Scientist: The target is a DUF2007 domain-containing protein from Flavobacteriaceae, possibly a single domain of it, and the binder is an 83-residue minibinder.

Target sequence: MINLLYHYNTQIMARKLIVSSNSQVKISGIKNALDEASISYFEINKSDSSYPGILGQIEVYVEDTEEVEALDCIKDLIND

Starting binder: NELAVALNGGDGEYPAKDNPEILLKRINVQIRIFETALAKALEEERRSGHPSAALRREIAFIRRVLARLRRRKRKIEAAIRAQ

Here is the predicted structure of the unmutated complex.
Amino acid sequence: MINLLYHYNTQIMARKLIVSSNSQVKISGIKNALDEASISYFEINKSDSSYPGILGQIEVYVEDTEEVEALDCIKDLIND
Amino acid sequence: NELAVALNGGDGEYPAKDNPEILLKRINVQIRIFETALAKALEEERRSGHPSAALRREIAFIRRVLARLRRRKRKIEAAIRAQ
């Protein structure tokens, strides 16, 4: 029983994308807000792919279980 | 790294969450970074004959981040005074 719940929870804890931007300033502001809320995040930097036709992006992910809290804590930063 | 975290389980050179004076110094650095970014964005706005909506949104974003950092700074300063 416990092993089944552990495997199920492990699969549910997939990372969720909460912001994607080519702005270092925007990404740094989001990371500061998540740090203030003590929410762990994962950053994937694709910005070095800035050749024509390829848009470089910096992506910030959180654990699935923290997605709602993370979006709530940064909503005033991303909704304007 | 893991070793730095283990050595800082008490008082010492440790993560900012456990030492408000270290946290305050890190916040002051972040404020300076965003103030510099704001100044650059405002100069770009001034030089542009037609500043984009994206640039205006960036300026508003930086101002919101600074407001958050300054509030956090005041709270930490008050916590230090209460020790």

What does the site look like?

Colleague: It centres on a target helix carrying Val25, Ser28, Gly29, Asn32 and Glu36, a mix of nonpolar, polar and acidic surface. The binder's second and third helices lie against it. All the structures and binding outcomes we discuss come from computation, and none from measurement.

Scientist: What does Arg72Gln do? The binder's Arg72, in the third helix, rests against target Glu36.

Colleague: The modelled interaction gets weaker, so the starting design remains the current lead. The mutant cannot be placed reliably on the target. Losing a positive charge near an acidic residue may matter, but there are no trustworthy contacts to support that.

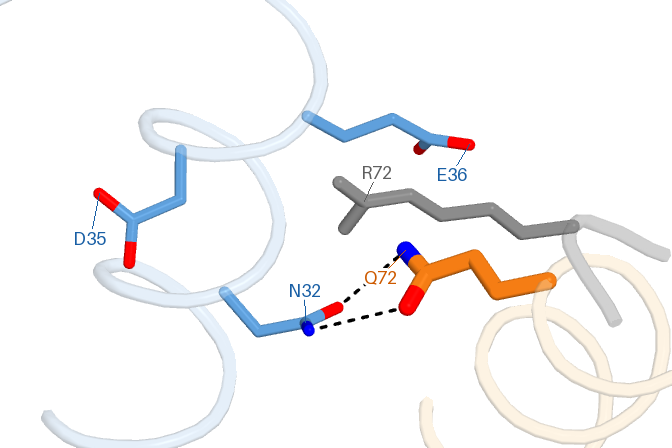
Binder substitution Arg72Gln, with the old side chain in gray, the new one in orange, and target Asn32, Asp35 and Glu36 in blue. Dashes in these pictures mark polar contacts in a single prediction; the text goes by what most predictions agree on, which may be fewer bonds.

Scientist: In the binder's second helix, Phe34 lies against target Val25, Ser28 and Gly29. What about Phe34Val?

Colleague: The modelled interaction gets much stronger, and this mutant becomes the current lead. Valine touches only target Val25, and the binder shifts. Its Gln30, Ile33 and Phe61 gain contact with target Ser28, Gln24 and Asp80, respectively. Binder Phe61 leaves target Gly29, while binder Arg68 loses a salt bridge to target Glu36 and a hydrogen bond to the backbone of target Cys73. The bulky ring may have kept the helices from settling together.

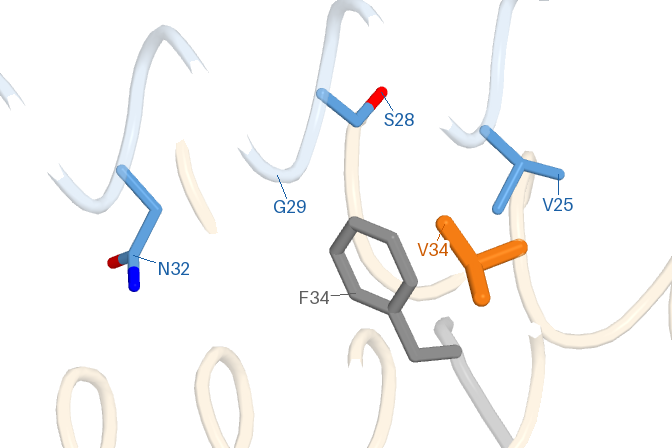
Binder substitution Phe34Val beside target Val25, Ser28, Gly29 and Asn32.

Scientist: And Ala6Leu, in the binder's first helix? The alanine only grazes target Phe42 and Ile44.

Colleague: The modelled interaction is about the same, so alanine stays. Leucine brushes target Ile12 and Phe42. Elsewhere, binder Lys17 gains a hydrogen bond to target Ser40, and binder Lys75 a salt bridge to target Glu36. The leucine probably buries too little surface to matter.

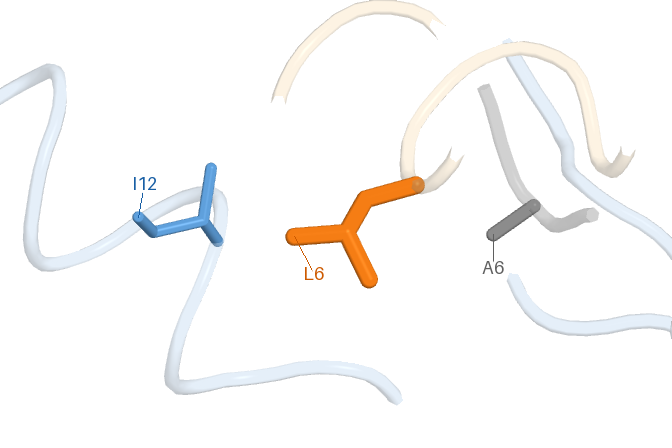
Ala6Leu near target Ile12, with the old binder laid onto the new pose.

Scientist: In the current lead, binder Arg72 sits against target Asp35. How does Arg72Asn fare?

Colleague: It strengthens the modelled interaction and is carried forward. Asparagine hydrogen-bonds to target Asn32 and touches target Glu36. As the pose shifts, binder Leu23 meets target Asp35, and binder Arg26 hydrogen-bonds to target Tyr41. Binder Arg68 moves its salt bridge from target Asp76 to Glu36, and binder Phe61 leaves target Asp80. Glutamine also removes the charge yet fares worse, so the shorter amide may simply fit better. That comparison is imperfect, because the glutamine mutant still carries Phe34.

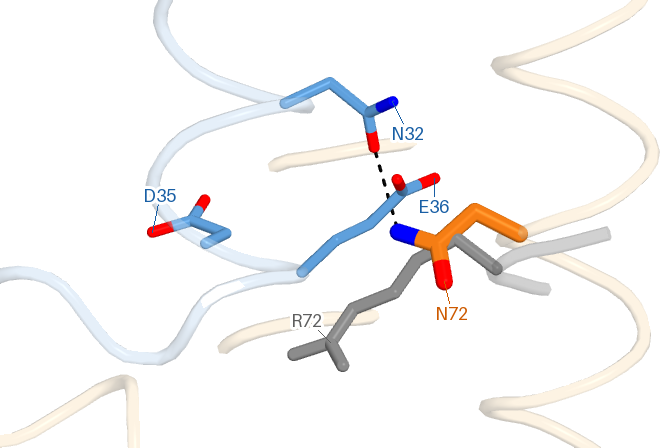
Binder substitution Arg72Asn beside target Asn32, Asp35 and Glu36.

Scientist: Phe61, in the binder's third helix, contacts target Val25, Lys26 and Leu77. What happens with Phe61Trp?

Colleague: The modelled interaction weakens, and phenylalanine is kept. Tryptophan still touches target Val25 and Lys26 but misses Leu77, and binder Arg26 loses its hydrogen bond to target Tyr41. The larger ring probably fits less well among those three side chains.

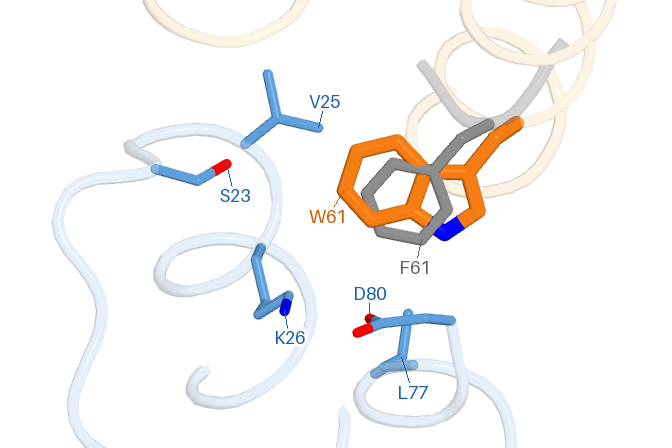
Binder substitution Phe61Trp among target Val25, Lys26, Leu77 and Asp80.

Scientist: What about Tyr14Gly? That tyrosine, on the binder's strand, leans on target Ser40 and Phe42.

Colleague: There is little change in the modelled interaction, and the current lead keeps tyrosine. Glycine makes no consistent target contact, which suggests that the ring contributes little in this pose.

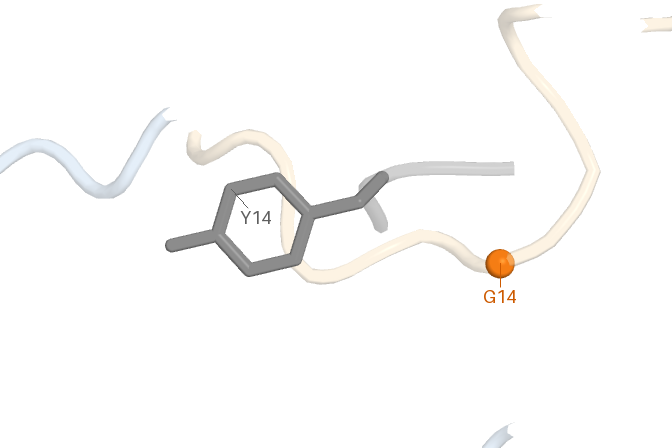
Tyr14Gly, with the old binder laid onto the new pose and no target residue close enough to draw.

Scientist: Binder Ile62, in the third helix, touches target Val25. What does Ile62Trp give?

Colleague: A much weaker modelled interaction, so isoleucine stays. Tryptophan still reaches target Val25, but the binder moves. Its Gly12 and Tyr14 gain backbone hydrogen bonds with target Glu43 and Tyr41, respectively, and its Tyr14 also bonds to target Glu43. However, binder Phe61 loses target Val25, and binder Arg26 loses its bond to target Tyr41. The large ring probably disrupts nonpolar packing that the new bonds cannot replace.

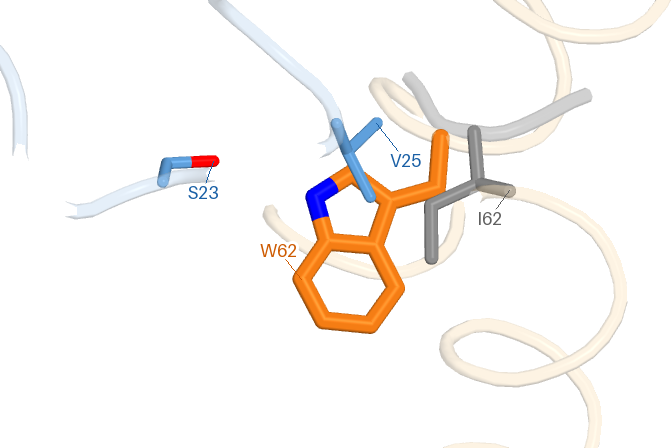
Binder substitution Ile62Trp beside target Ser23 and Val25.

Scientist: And Gln30Leu, in the binder's second helix, where glutamine lies against target Ser28?

Colleague: The modelled interaction holds about level, and the substitution is not kept. The pose shifts, with leucine touching target Ser28, Lys31 and Asn32. Covering such polar residues with a nonpolar side chain may offer little gain.

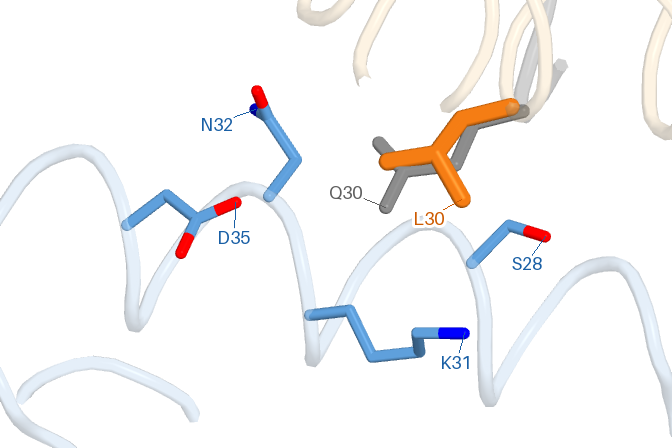
Binder substitution Gln30Leu beside target Ser28, Lys31, Asn32 and Asp35.

Scientist: Leu7, in the binder's first helix, has no regular contact with the target. How does Leu7Val turn out?

Colleague: It leaves the modelled interaction much as it is, so leucine stays. The pose shifts, but valine has no regular contact either, suggesting that this position lies outside the interface.

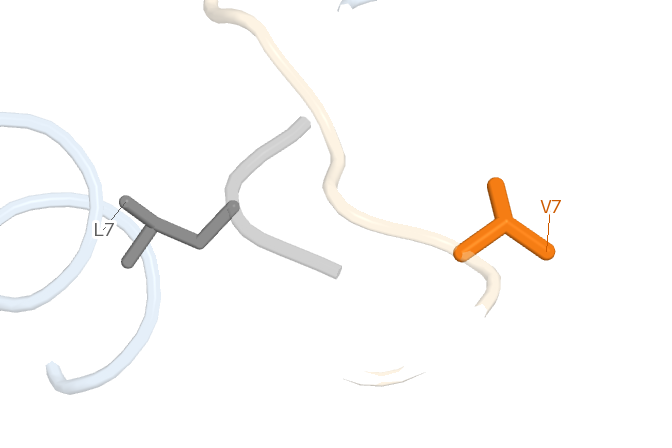
Leu7Val, with the old binder laid onto the new pose and no target residue near enough to show.

Scientist: Lys17 is in a binder loop, against target Ser38. What does Lys17Thr do?

Colleague: The modelled interaction gets stronger, making this mutant the current lead. Threonine itself has no lasting target contact, but the binder repositions. Its Gly12 forms a backbone hydrogen bond with target Glu43, its Glu13 meets target Phe42, and its Tyr14 hydrogen-bonds to target Lys31. The bond from binder Arg26 to target Tyr41 is lost. The benefit seems indirect: the altered loop may let the binder's strand settle alongside the target's.

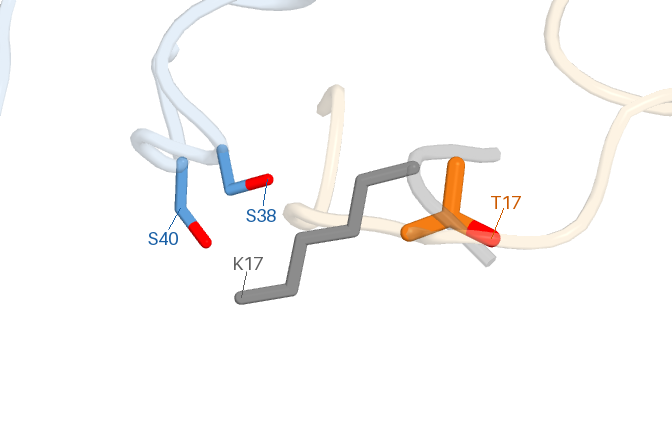
Binder substitution Lys17Thr near target Ser38 and Ser40.

Scientist: What about Leu69Val? This leucine in the binder's third helix touches target Asn32.

Colleague: The modelled interaction hardly moves, and leucine is retained. Valine keeps that contact. Binder Gln30 gives up target Lys31 and its hydrogen bond to target Ser28, instead touching and bonding to target Asn32. Binder Arg64 gains a hydrogen bond to the backbone of target Asp76, while binder Asn72 leaves target Glu36. These exchanges may roughly cancel.

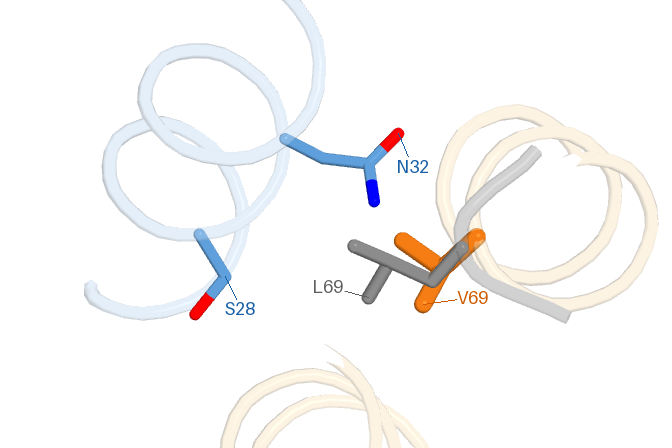
Binder substitution Leu69Val beside target Ser28 and Asn32.

Scientist: Gly12, on the binder's strand, pairs backbone to backbone with target Glu43. What happens with Gly12Phe?

Colleague: The modelled interaction is essentially unchanged, so glycine stays. Phenylalanine makes the same hydrogen bond, presumably because it involves only main-chain atoms and there is room for the ring.

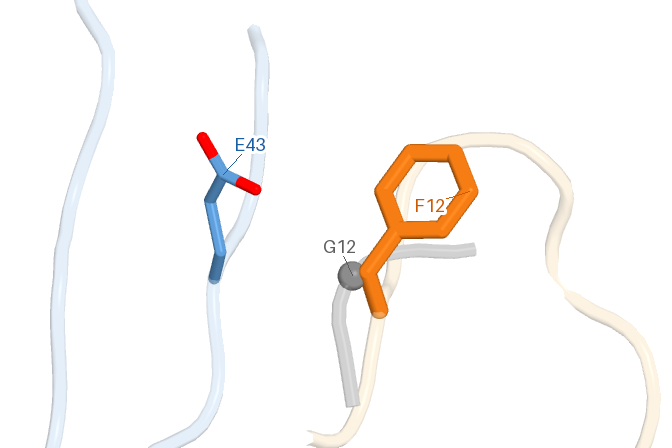
Binder substitution Gly12Phe beside target Glu43.

Scientist: How does Ile62Trp fare now that the current lead carries Thr17? The isoleucine still rests on target Val25.

Colleague: The modelled interaction again gets much weaker, and the substitution is dropped. This time no dependable pose emerges, so contacts cannot explain the result. The same outcome in both backgrounds suggests that tryptophan is too large here.

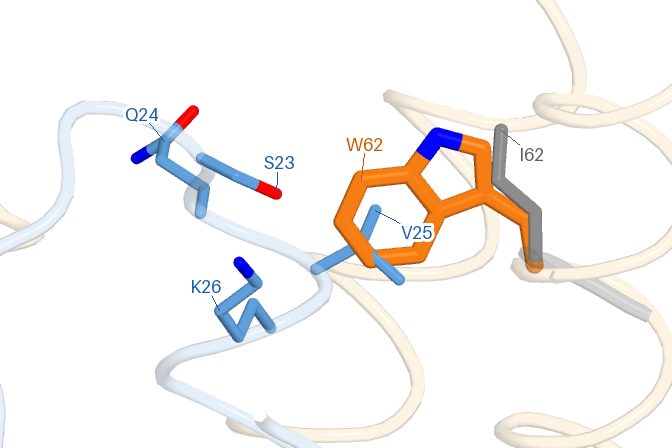
Ile62Trp near target Ser23, Gln24, Val25 and Lys26, with the mutant laid onto the earlier design's pose.

Scientist: And Asp18Gln? That aspartate in the binder's loop just brushes target Ser38.

Colleague: No real difference appears in the modelled interaction, so aspartate remains. Glutamine's contact with target Ser38 is just as faint, although binder Asp11 now touches target Asn45 and hydrogen-bonds to its backbone. Both spots may be too peripheral to count.

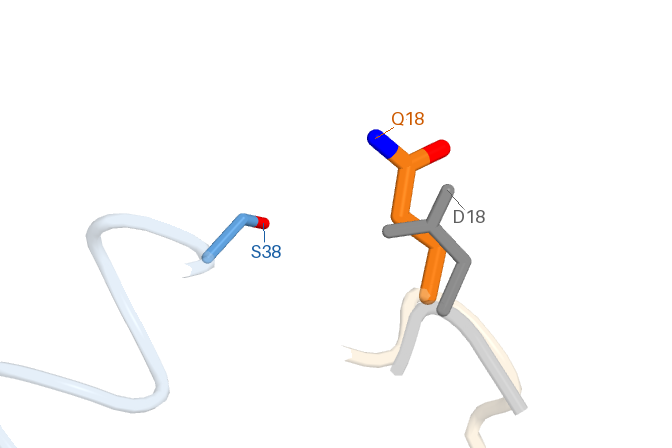
Binder substitution Asp18Gln near target Ser38.

Scientist: What does Leu7Phe give, with that first-helix leucine still lacking a consistent target partner?

Colleague: A similar modelled interaction, and the current lead stands. Phenylalanine finds no partner either. Binder Asp11 gains the hydrogen bond to the backbone of target Asn45 here too. Like valine, the ring probably sits too far from the target to contribute.

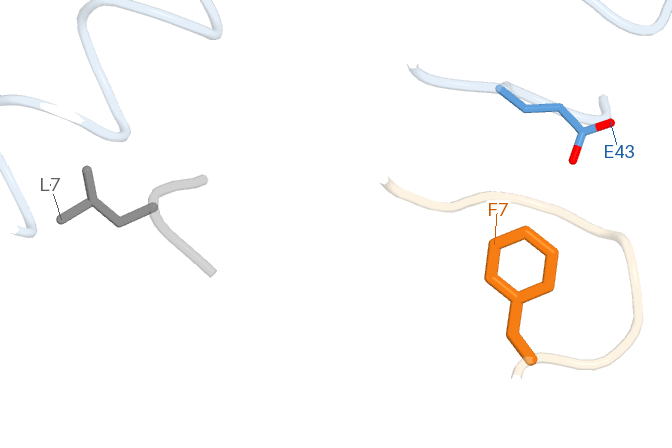
Leu7Phe near target Glu43, with the old binder laid onto the new pose.

Scientist: Binder Pro15, in the loop, makes glancing contact with target Ser40. What about Pro15Lys?

Colleague: The modelled interaction stays about where it is, and proline is kept. Lysine also only skims target Ser40, and binder Asp11 again bonds to the backbone of target Asn45. Neither proline's rigidity nor lysine's charge seems decisive.

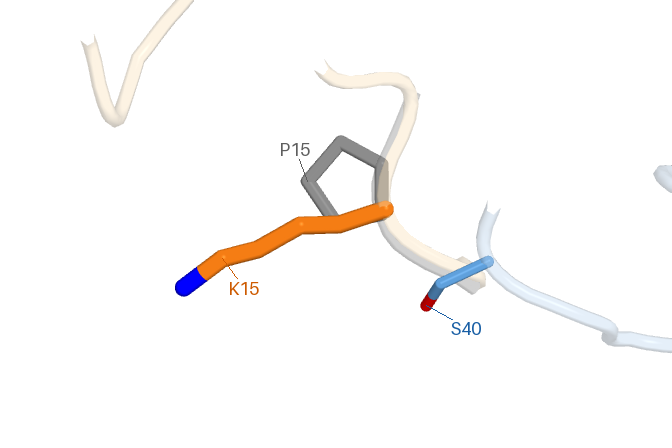
Binder substitution Pro15Lys near target Ser40.

Scientist: In the current lead, binder Gln30 hydrogen-bonds to target Ser28 and lies against both it and target Lys31. What does Gln30His do?

Colleague: It makes little difference to the modelled interaction and is not adopted. Histidine touches both residues without the hydrogen bond, and binder Tyr14 loses its bond to target Lys31. These bonds may be worth little because water can replace them.

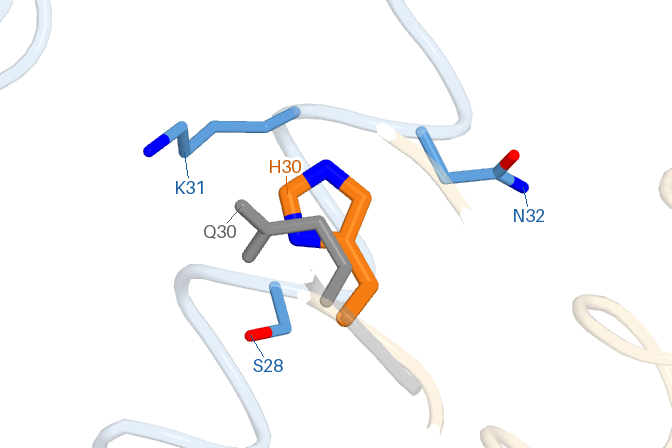
Binder substitution Gln30His beside target Ser28, Lys31 and Asn32.

Scientist: And Gln30Arg, starting from those same contacts with target Ser28 and Lys31?

Colleague: The modelled interaction is about as strong as before, so glutamine stays. Arginine touches target Ser28, Lys31 and Asn32, forms a salt bridge with target Asp35, and hydrogen-bonds to target Tyr41. The cost of immobilizing a long, charged side chain and stripping away its water may offset those gains.

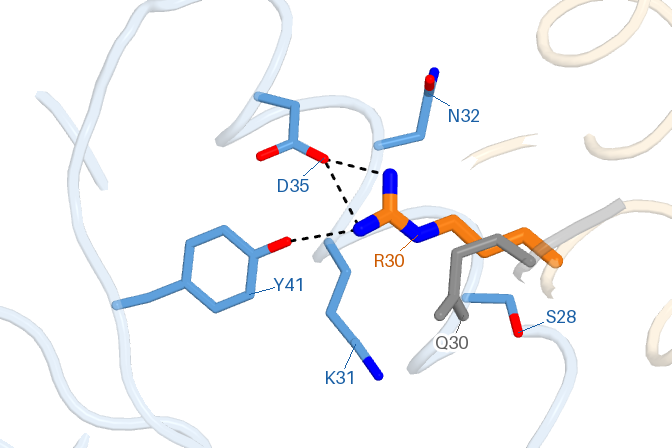
Binder substitution Gln30Arg among target Ser28, Lys31, Asn32, Asp35 and Tyr41.

Scientist: Which design ranks highest overall?

Colleague: The one carrying Phe34Val, Arg72Asn and Lys17Thr. Its modelled interaction is much stronger than the starting design's, and its interface is predicted with confidence.

Its sequence: NELAVALNGGDGEYPATDNPEILLKRINVQIRIVETALAKALEEERRSGHPSAALRREIAFIRRVLARLRRNKRKIEAAIRAQ

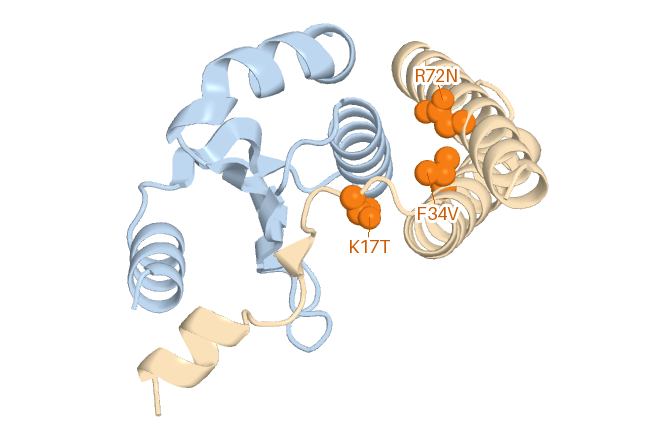
The whole final complex, with the target in pale blue, the binder in pale orange, and side chains that differ from the start as orange spheres.

Scientist: So what does this target want from a binder?

Colleague: The predictions favor closely fitted nonpolar side chains around target Val25, supplied by binder Val34, Phe61, Ile62 and Val65, with Phe61 also reaching target Leu77. They argue against extra bulk there: phenylalanine at binder position 34, or tryptophan at 61 and especially 62.

Farther along the target helix, they favor polar partners. Binder Asn72 hydrogen-bonds to target Asn32 and is preferred to arginine, whereas glutamine fares poorly in the starting background. Binder Arg26 and Arg68 form salt bridges with target Asp35 and Glu36, respectively, though no mutant tests them directly.

At the target's strand, the favored pose pairs the backbones of binder Gly12 and Tyr14 with target Glu43 and Tyr41, with threonine preferred to lysine at binder position 17. Binder position 30 and the other peripheral positions tried accept different side chains without predicted gain. Overall, the predictions favor side chains sized to let the helices and strand sit together over those that merely add contacts.